# Mutating a minibinder against an acetolactate synthase small subunit

The target was the small subunit of acetolactate synthase isozyme 2 from Marinobacter.

Target sequence: MNQVIPSSTTTSNRHVLHCRMQSEPAGLERLCRVVRVRGFRIAGMSVESSGEHFDIALTLEGSRSISMLQSQLLKLHTVGEVVLGAQQARSVA

Starting binder sequence: DNSEELSKIAEKIIDKFKKEDSLKFTLEPLKDGRYELAIYPKKSSSKNRVDLEFSKDSVLISSSSGSEEIELSKDELDEIAEEVRKRLNQ

In silico complex, binder last:
């Protein structure tokens, strides 16, 4: 019974995205809404305010295409860069 | 599981701070669907750190000057942000 049930070990599609966006009212809320609409869960987030922008690192869980999410985030007017990061919790055997 | 709703509240709180505040925010889930938002001045040691632990109905605000629990509602987000500002400046 304990095998092949929805296991955290097999679908841990964790991704790190680094985004730079210009700050504006509700800007972070809007970015995060796109992430969720595209089917990802936000497992963690780091935000640094710097000059006229936020530097954001998102830890995401999801099995959909991360590069498609990247493309959608880049369509946001305030978003200047989206870089796929190395996974912080890589499966290191 | 209300972790998504708590994350949305934290995002709204982060959006209340201006770029000139020079802050860093980290948002991480805790067990049982709670969330922790840690807030620091970018150039400061941990002594100016403020921690928000979100539960379903409340937030626990902690810093070196002590802890205070505030009820979560839409109208309290500005008050939470102001309390954070106060503690960051101490």
């Amino acid at each position: 019974m304990n095998q092949v049930i929805p296991s955290s070990t097999t679908t841990s599609n964790r991704h790190v995205l680094h985004c730079r966006m210009q700050s504006e009212p509700a800007g972070l809320e809007r970015l995060c809404r796109v992430v969720r609409v595209r089917g990802f869960r936000i497992a963690g987030m780091s935000v640094e305010s710097s000059g006229e922008h936020f530097d954001i690192a998102l830890t995401l869980e999801g099995s959909r295409s991360i590069s498609m999410l990247q493309s959608q985030l880049l369509k946001l007017h305030t978003v200047g860069e989206v870089v796929l990061g190395a996974q912080q919790a890589r499966s290191v055997a | 599981d209300n972790s998504e709703e708590l994350s949305k509240i934290a995002e709204k709180i982060i959006d209340k701070f201006k770029k000139e505040d020079s802050l860093k925010f980290t948002l991480e889930p805790l067990k049982d669907g709670r969330y922790e938002l840690a807030i620091y001045p970018k150039k400061s040691s941990s002594k100016n750190r403020v921690d928000l632990e979100f539960s379903k109905d409340s937030v626990l605000i902690s810093s070196s000057s002590g802890s205070e629990e505030i009820e979560l509602s839409k109208d309290e987000l500005d008050e939470i942000a102001e309390e954070v500002r106060k503690r960051l400046n101490q």

All structures and outcomes here were computed, so every statement about binding is a prediction rather than a measurement.

## 1. E11R and L23Q

In the binder's first helix, E11 formed a salt bridge with target R36 and lay against target L28 and C32. Binder L23, in the first strand, hydrogen-bonded through its backbone to target S49. With both mutated, the modelled interface deteriorated sharply, and the binder could no longer be placed reliably. Putting an arginine opposite R36 probably turned attraction into repulsion, although L23Q may have contributed.

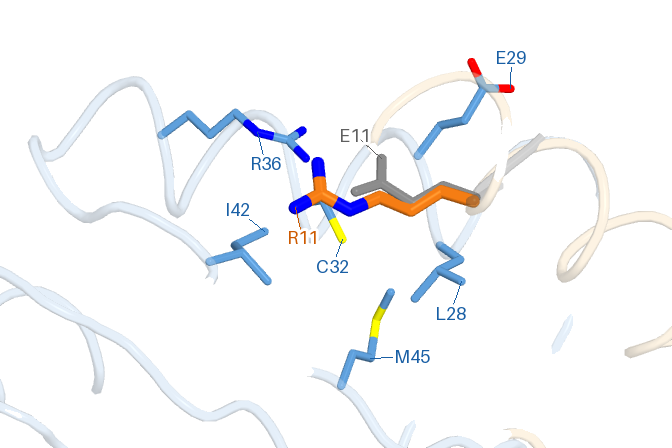
E11R, overlaid on the earlier pose near target L28, C32 and R36, with the old side chain gray, the new one orange and target residues blue. The close-ups each come from a single predicted structure, whose polar contacts are dashed; a bond that most other predictions lack is treated as absent in the text.

## 2. K8D and F25W

Binder K8 rested against target R36, while F25, in the first strand, paired its backbone with target V47 and packed against it. This design scored far below the starting binder, with no dependable docked structure. An aspartate near R36 seemed electrostatically reasonable, making the larger tryptophan ring the likelier problem, but the two were not separated.

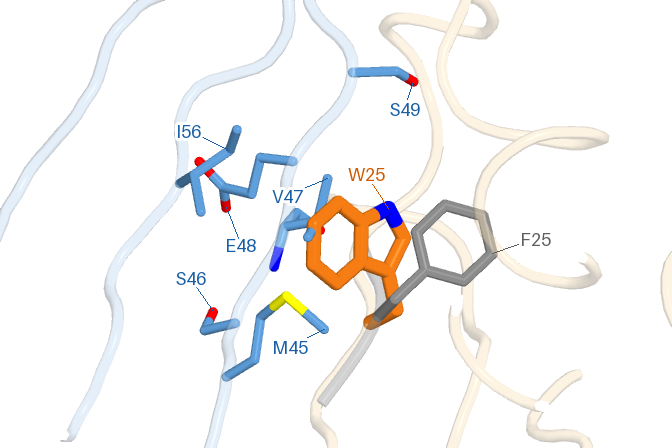
F25W, overlaid on the earlier pose beside target M45 to S49 and I56.

## 3. K18E and F25H

Binder K18, in the loop after the first helix, only grazed target S49; F25 lay against target V47. The calculation strongly disfavored this pair and found no convincing binding arrangement. Histidine is smaller and more polar than phenylalanine and may have covered the valine poorly. The charge reversal at position 18 was another possible cause.

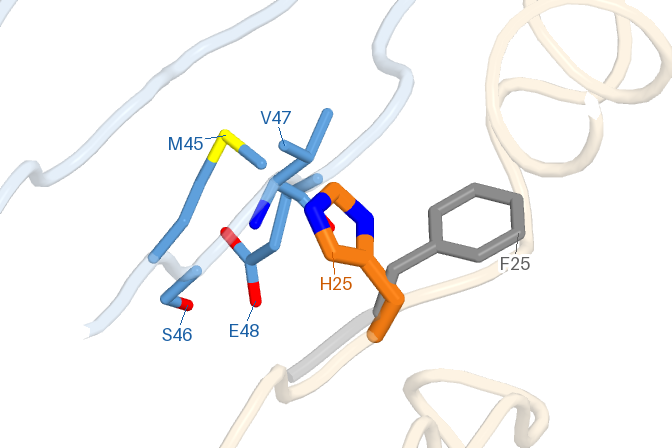
F25H, overlaid on the earlier pose beside target M45 to E48.

## 4. D15N and F25W

The side chain of binder D15 hydrogen-bonded to the backbone of target L28 and E29, despite sitting close to E29's negative charge. F25 supplied the packing on target V47. Mutating both was predicted to impair binding severely, leaving the binder's position uncertain. Asparagine removed the like-charge pairing but may have been a poorer partner for backbone amides. F25W, shared with design 2, could also have accounted for the loss.

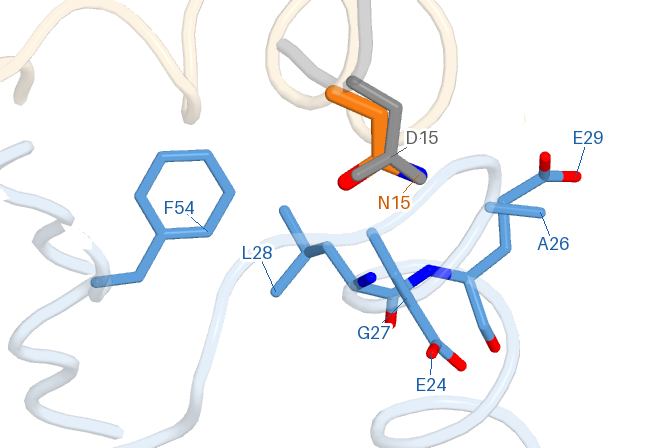
D15N, overlaid on the earlier pose near target A26, G27, L28 and E29.

## 5. E4D and F17Y

Both mutations fell in the binder's first helix, where E4 touched target R36 and F17 brushed target F54. The modelled interaction got much weaker, and no trustworthy complex emerged. Such light contacts did not explain so large a loss. Aspartate's lower helix propensity or the added tyrosine hydroxyl might have unsettled the binder itself.

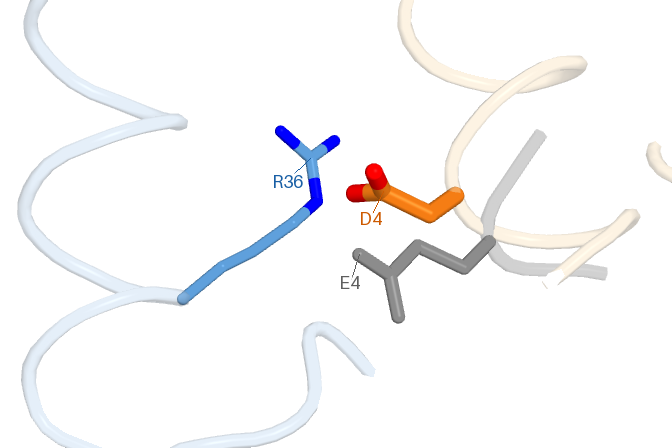
E4D, shown with target R36.

## 6. S22G and L27I

These positions lay at opposite ends of the binder's first strand. The backbone of S22 hydrogen-bonded to target S49, and L27 both paired with the backbone of target M45 and packed against it. The modelled interface improved greatly, and this design became the current lead.

G22 now bonded backbone to backbone with S49, while I27 kept the M45 contacts. The preceding binder loop also rearranged: K18 gained a hydrogen bond to target S23 and packed on S23 and E24, while K19 left target G51 and E52. Glycine's flexibility may have eased the strand pairing, and β-branched isoleucine suits a strand, but neither mutation could be credited alone.

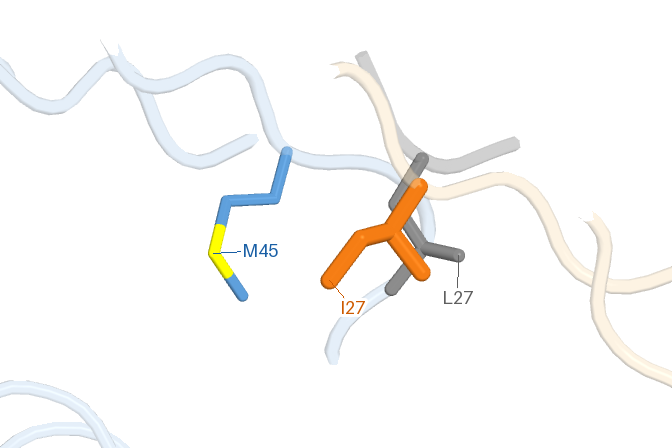
L27I, shown with target M45.

## 7. K24Q and T26Y

On the same binder strand, K24 lay against target E48 and T26 against target S46. This design scored far below the current lead and yielded no reliable placement. Glutamine gave up a positive charge beside a glutamate, while tyrosine replaced a compact, strand-favoring residue with a bulky ring. Either could have disturbed the pairing.

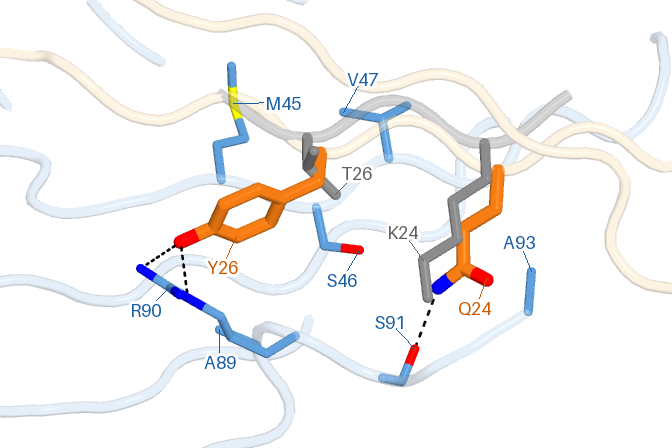
K24Q and T26Y, shown with target M45 to V47, A89 to S91 and A93.

## 8. K18H

In the current lead, binder K18 made a backbone hydrogen bond to target S23 and touched target S23, E24, P25 and F54. Histidine was favored by the calculation, and the design took over as the current lead. H18 kept the hydrogen bond and the packing along S23 to P25, though F54 dropped out of its contacts in this model. A compact ring may have settled against that loop better than a flexible lysine, since no new contact explained the gain.

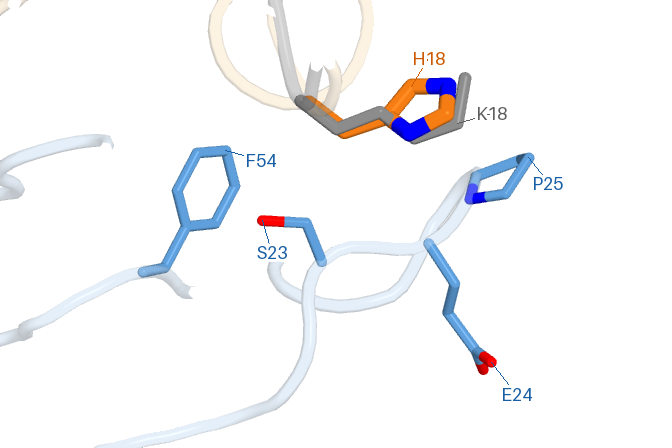
K18H, shown with target S23, E24, P25 and F54.

## 9. D15W

Binder D15 now hydrogen-bonded to the backbone of target G27, L28 and E29, at the start of a target helix, and packed on A26 and L28. With tryptophan there, the modelled interface deteriorated substantially.

W15 lay against target S23 to P25 instead, without those hydrogen bonds. Binder E11 also lost its packing on target C32 and M45 and came close to the like-charged E29. The aspartate had probably capped the exposed amides of the target helix, a job a large aromatic side chain could not do.

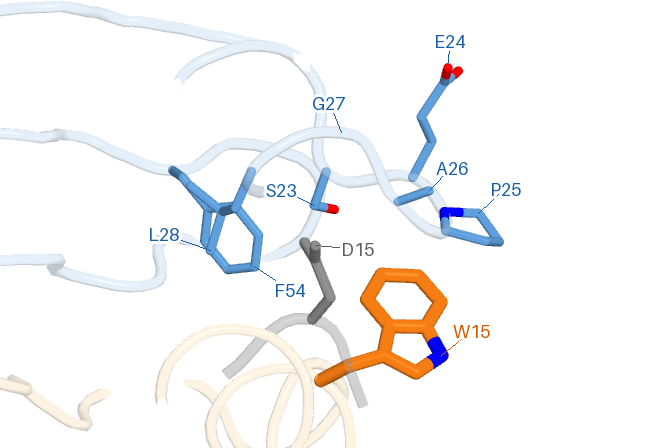
D15W, shown with target S23 to L28 and F54.

## 10. E20D and D21P

In the binder loop leading into the first strand, E20 made backbone hydrogen bonds to target S49 and G51, and D21 touched target S50. The double mutant scored about level with the current lead and was not kept. D20 retained the S49 bond but lost the one to G51, and P21 only skimmed S49 to G51. The loop apparently tolerated a somewhat looser fit.

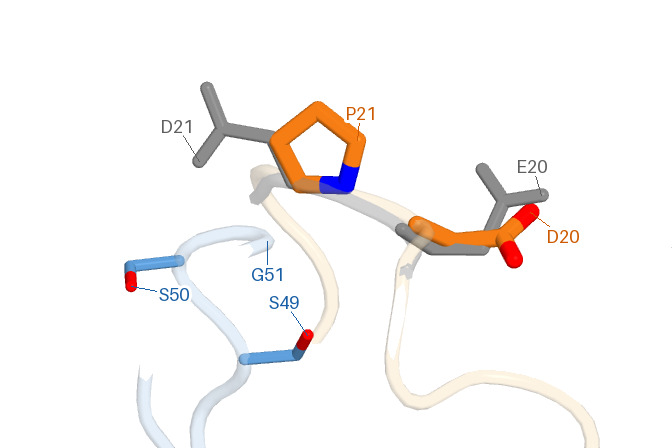
E20D and D21P, shown with target S49, S50 and G51.

## 11. L23Y and F25L

Binder L23 and F25 paired with the backbones of target S49 and V47, respectively, and F25 also packed on V47. The two mutations were predicted to impair binding heavily, and the model could not settle on a docked position. Alternate strand residues point the same way, so enlarging one and shrinking the other may have disrupted a shared packing surface. F25L preserved hydrophobicity, but that was not enough in this combination.

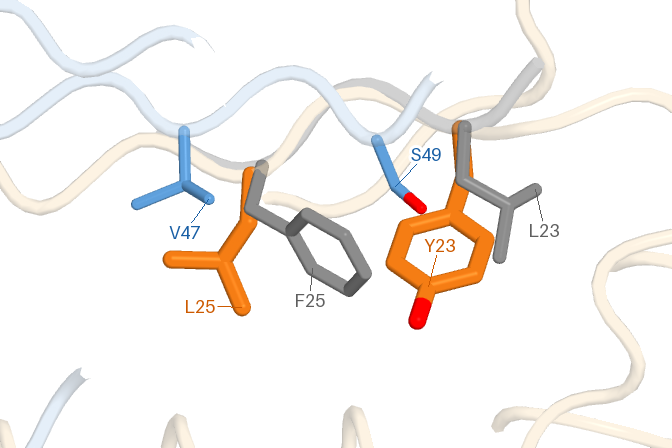
F25L and L23Y, shown with target V47 and S49.

## 12. K8M

Binder K8 lay against target R36, placing positive charges near each other. Methionine left the modelled interaction essentially unchanged, and the current lead stayed. M8 made only glancing contact with R36, while binder E4 gained a salt bridge to it. Those changes may have offset each other, or both mattered little.

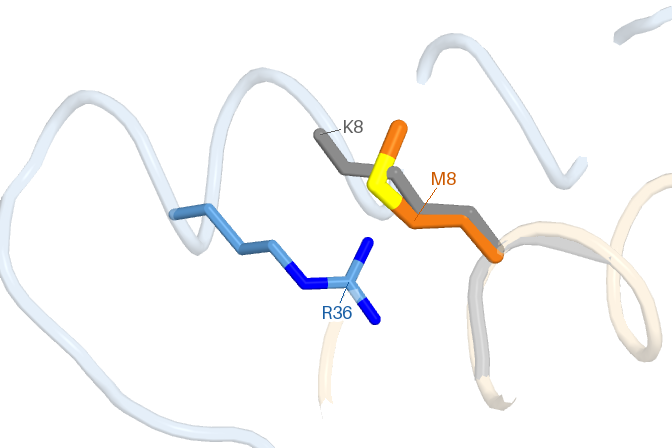
K8M, shown with target R36.

## 13. D21P

Binder D21, which touched target S50, was now mutated on its own. The calculation showed no real preference, so the aspartate was retained. P21 still packed on S50, suggesting that this loop position needed no negative charge and could accommodate proline's restricted backbone.

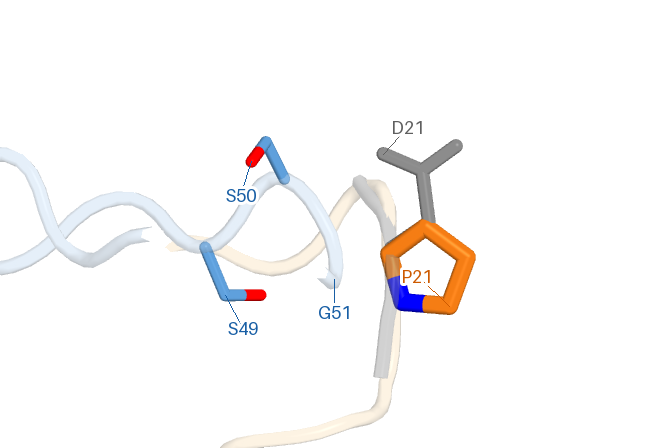
D21P, shown with target S49, S50 and G51.

## 14. N2L

N2, at the beginning of the binder's first helix, had no persistent contact with the target. The leucine variant scored alongside the current lead and was set aside. L2 did not engage the target either, so its hydrophobic surface presumably had nothing there to pack against.

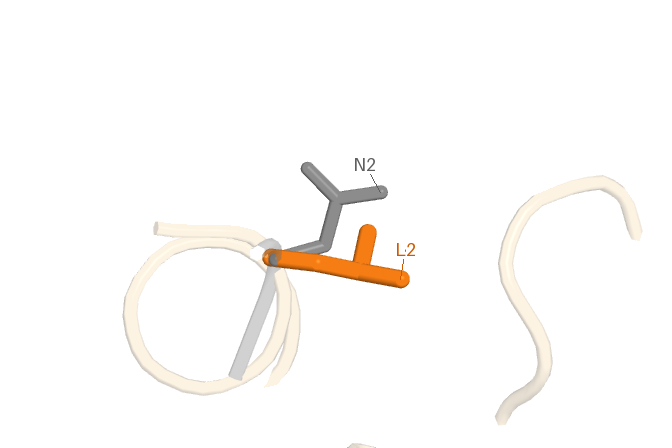
N2L, with no target residue near enough to be drawn.

## 15. E5R and I27Y

Binder E5, in the first helix, made no lasting target contact, whereas I27 paired with and packed against target M45. The modelled interaction got stronger, making this design the current lead.

R5 remained out of contact, and Y27 kept the backbone hydrogen bond but lost the packing on M45. The contacts therefore did not explain the improvement. Longer-range electrostatics or better support of the binder's strand were possibilities, but the mutations were not tested separately.

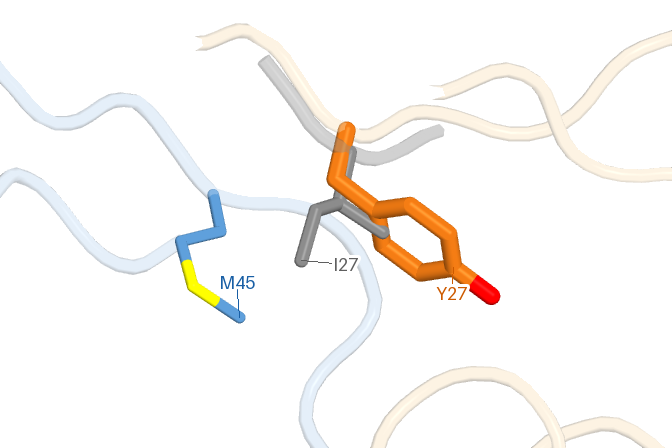
I27Y, shown with target M45.

## 16. S7N and K42A

Binder S7 hydrogen-bonded to target R36, and K42, in a later binder loop, touched target E48. Predicted binding hardly moved, and neither mutation was carried forward. N7 bonded to the backbone of target I42 instead, and A42 still touched E48. Binder E11 lost its packing on target M45, as did binder K24 on E48. The exchange of hydrogen bonds may have been roughly even, and the charge at position 42 appeared dispensable.

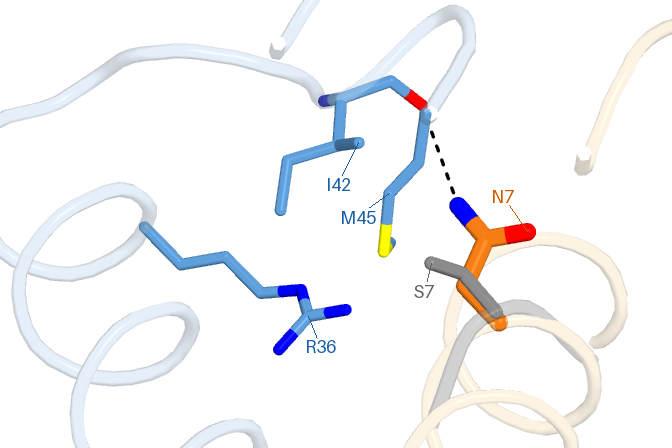
S7N, shown with target R36, I42 and M45.

## 17. K8M

K8M was tried again in the newer lead, where binder K8 only just reached target R36. The modelled interface was neither better nor worse, and lysine stayed. M8 remained marginal to the interface, and binder H18 lost its packing on target S23. Together with design 12, this suggested that position 8 contributed little directly.

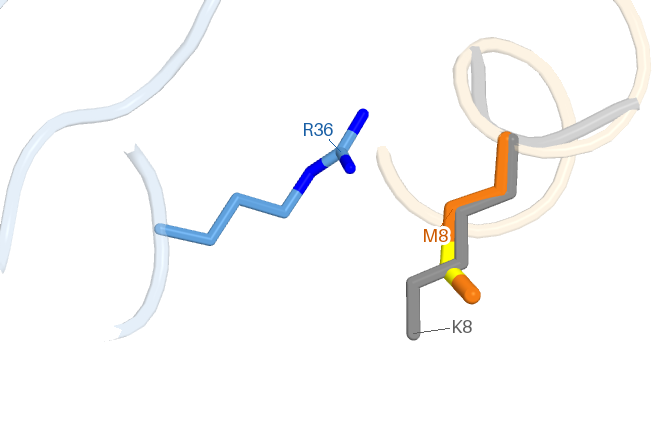
K8M, shown with target R36.

## 18. S7Q

Binder S7, hydrogen-bonded to target R36, was replaced by the longer glutamine. The design scored much the same as the current lead and was not adopted. Q7 kept the R36 bond, added one to the backbone of target I42 and packed against that residue. The cost of ordering and desolvating a flexible polar side chain may have cancelled the benefit.

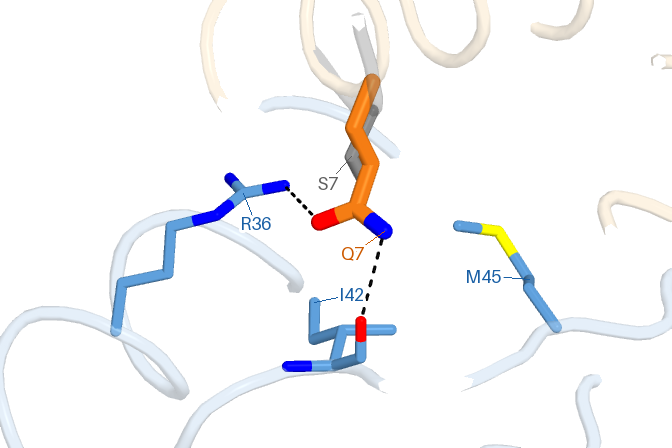
S7Q, shown with target R36, I42 and M45.

## 19. S7Q and R34K

Here the mutation at binder S7, a partner of target R36, was combined with one at R34, a second-strand binder residue with no regular target contact. The calculation was indifferent to the pair, leaving the current lead in place. Q7 again reached target R36 and I42, K34 stayed clear of the target, and binder E11 lost its packing on target M45. The conservative R34K mutation seemed to add nothing.

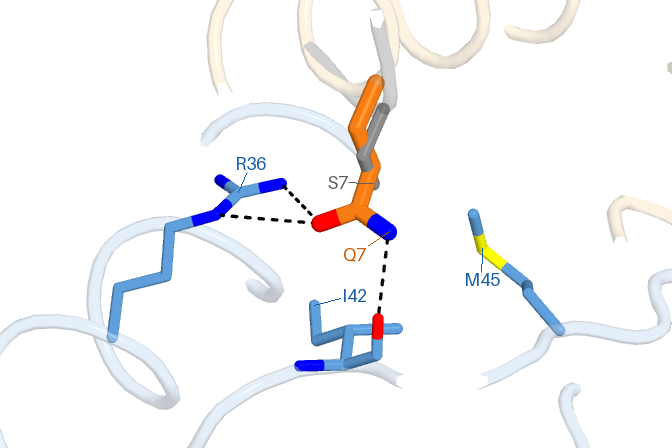
S7Q, shown with target R36, I42 and M45.

## The resulting binder

The best design overall was design 15, which carried E5R, K18H, S22G and L27Y, the last by way of isoleucine. It scored far above the starting binder, and its interface was predicted with confidence.

Final binder sequence: DNSERLSKIAEKIIDKFHKEDGLKFTYEPLKDGRYELAIYPKKSSSKNRVDLEFSKDSVLISSSSGSEEIELSKDELDEIAEEVRKRLNQ

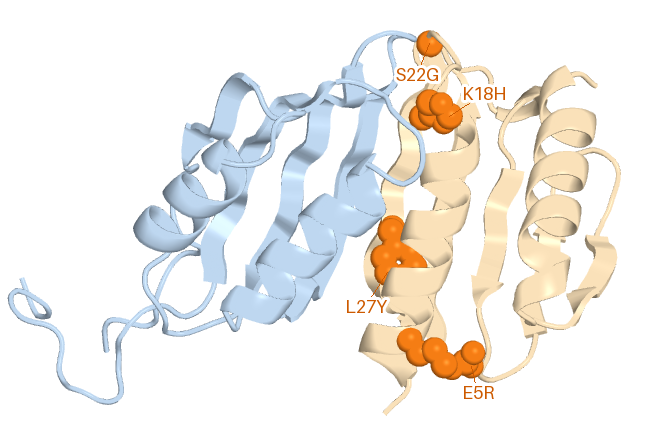
The whole final complex, with the target pale blue, the binder pale orange and side chains that differ from the start as orange spheres.

## What this target wants from a binder

The predictions favored a binder strand paired with target M45 to S49 through the backbones of binder G22, L23, F25 and Y27. Phenylalanine at 25, against target V47, was the safest choice. Every design replacing it fared much worse, as did those altering L23 or K24 and T26, though always as double mutants. Position 27 accepted aliphatic or aromatic residues with its backbone bond intact.

On the binder helix, the calculations favored a small carboxylate at 15 to cap target G27 to E29, and a bulky aromatic there was strongly disfavored. The best model also kept acidic E11 opposite target R36 and hydrophobic I14 against target L28, V47 and F54; a positive charge at 11 looked risky. In the following loop, histidine at 18 was preferred to lysine against target S23 to P25.

The substitutions tried at binder positions 2, 7, 20, 21, 34 and 42, and methionine at 8, made little predicted difference, even when they added contacts. The predictions favored preserving the strand pairing and helix cap, and refining the fit of the loop between them.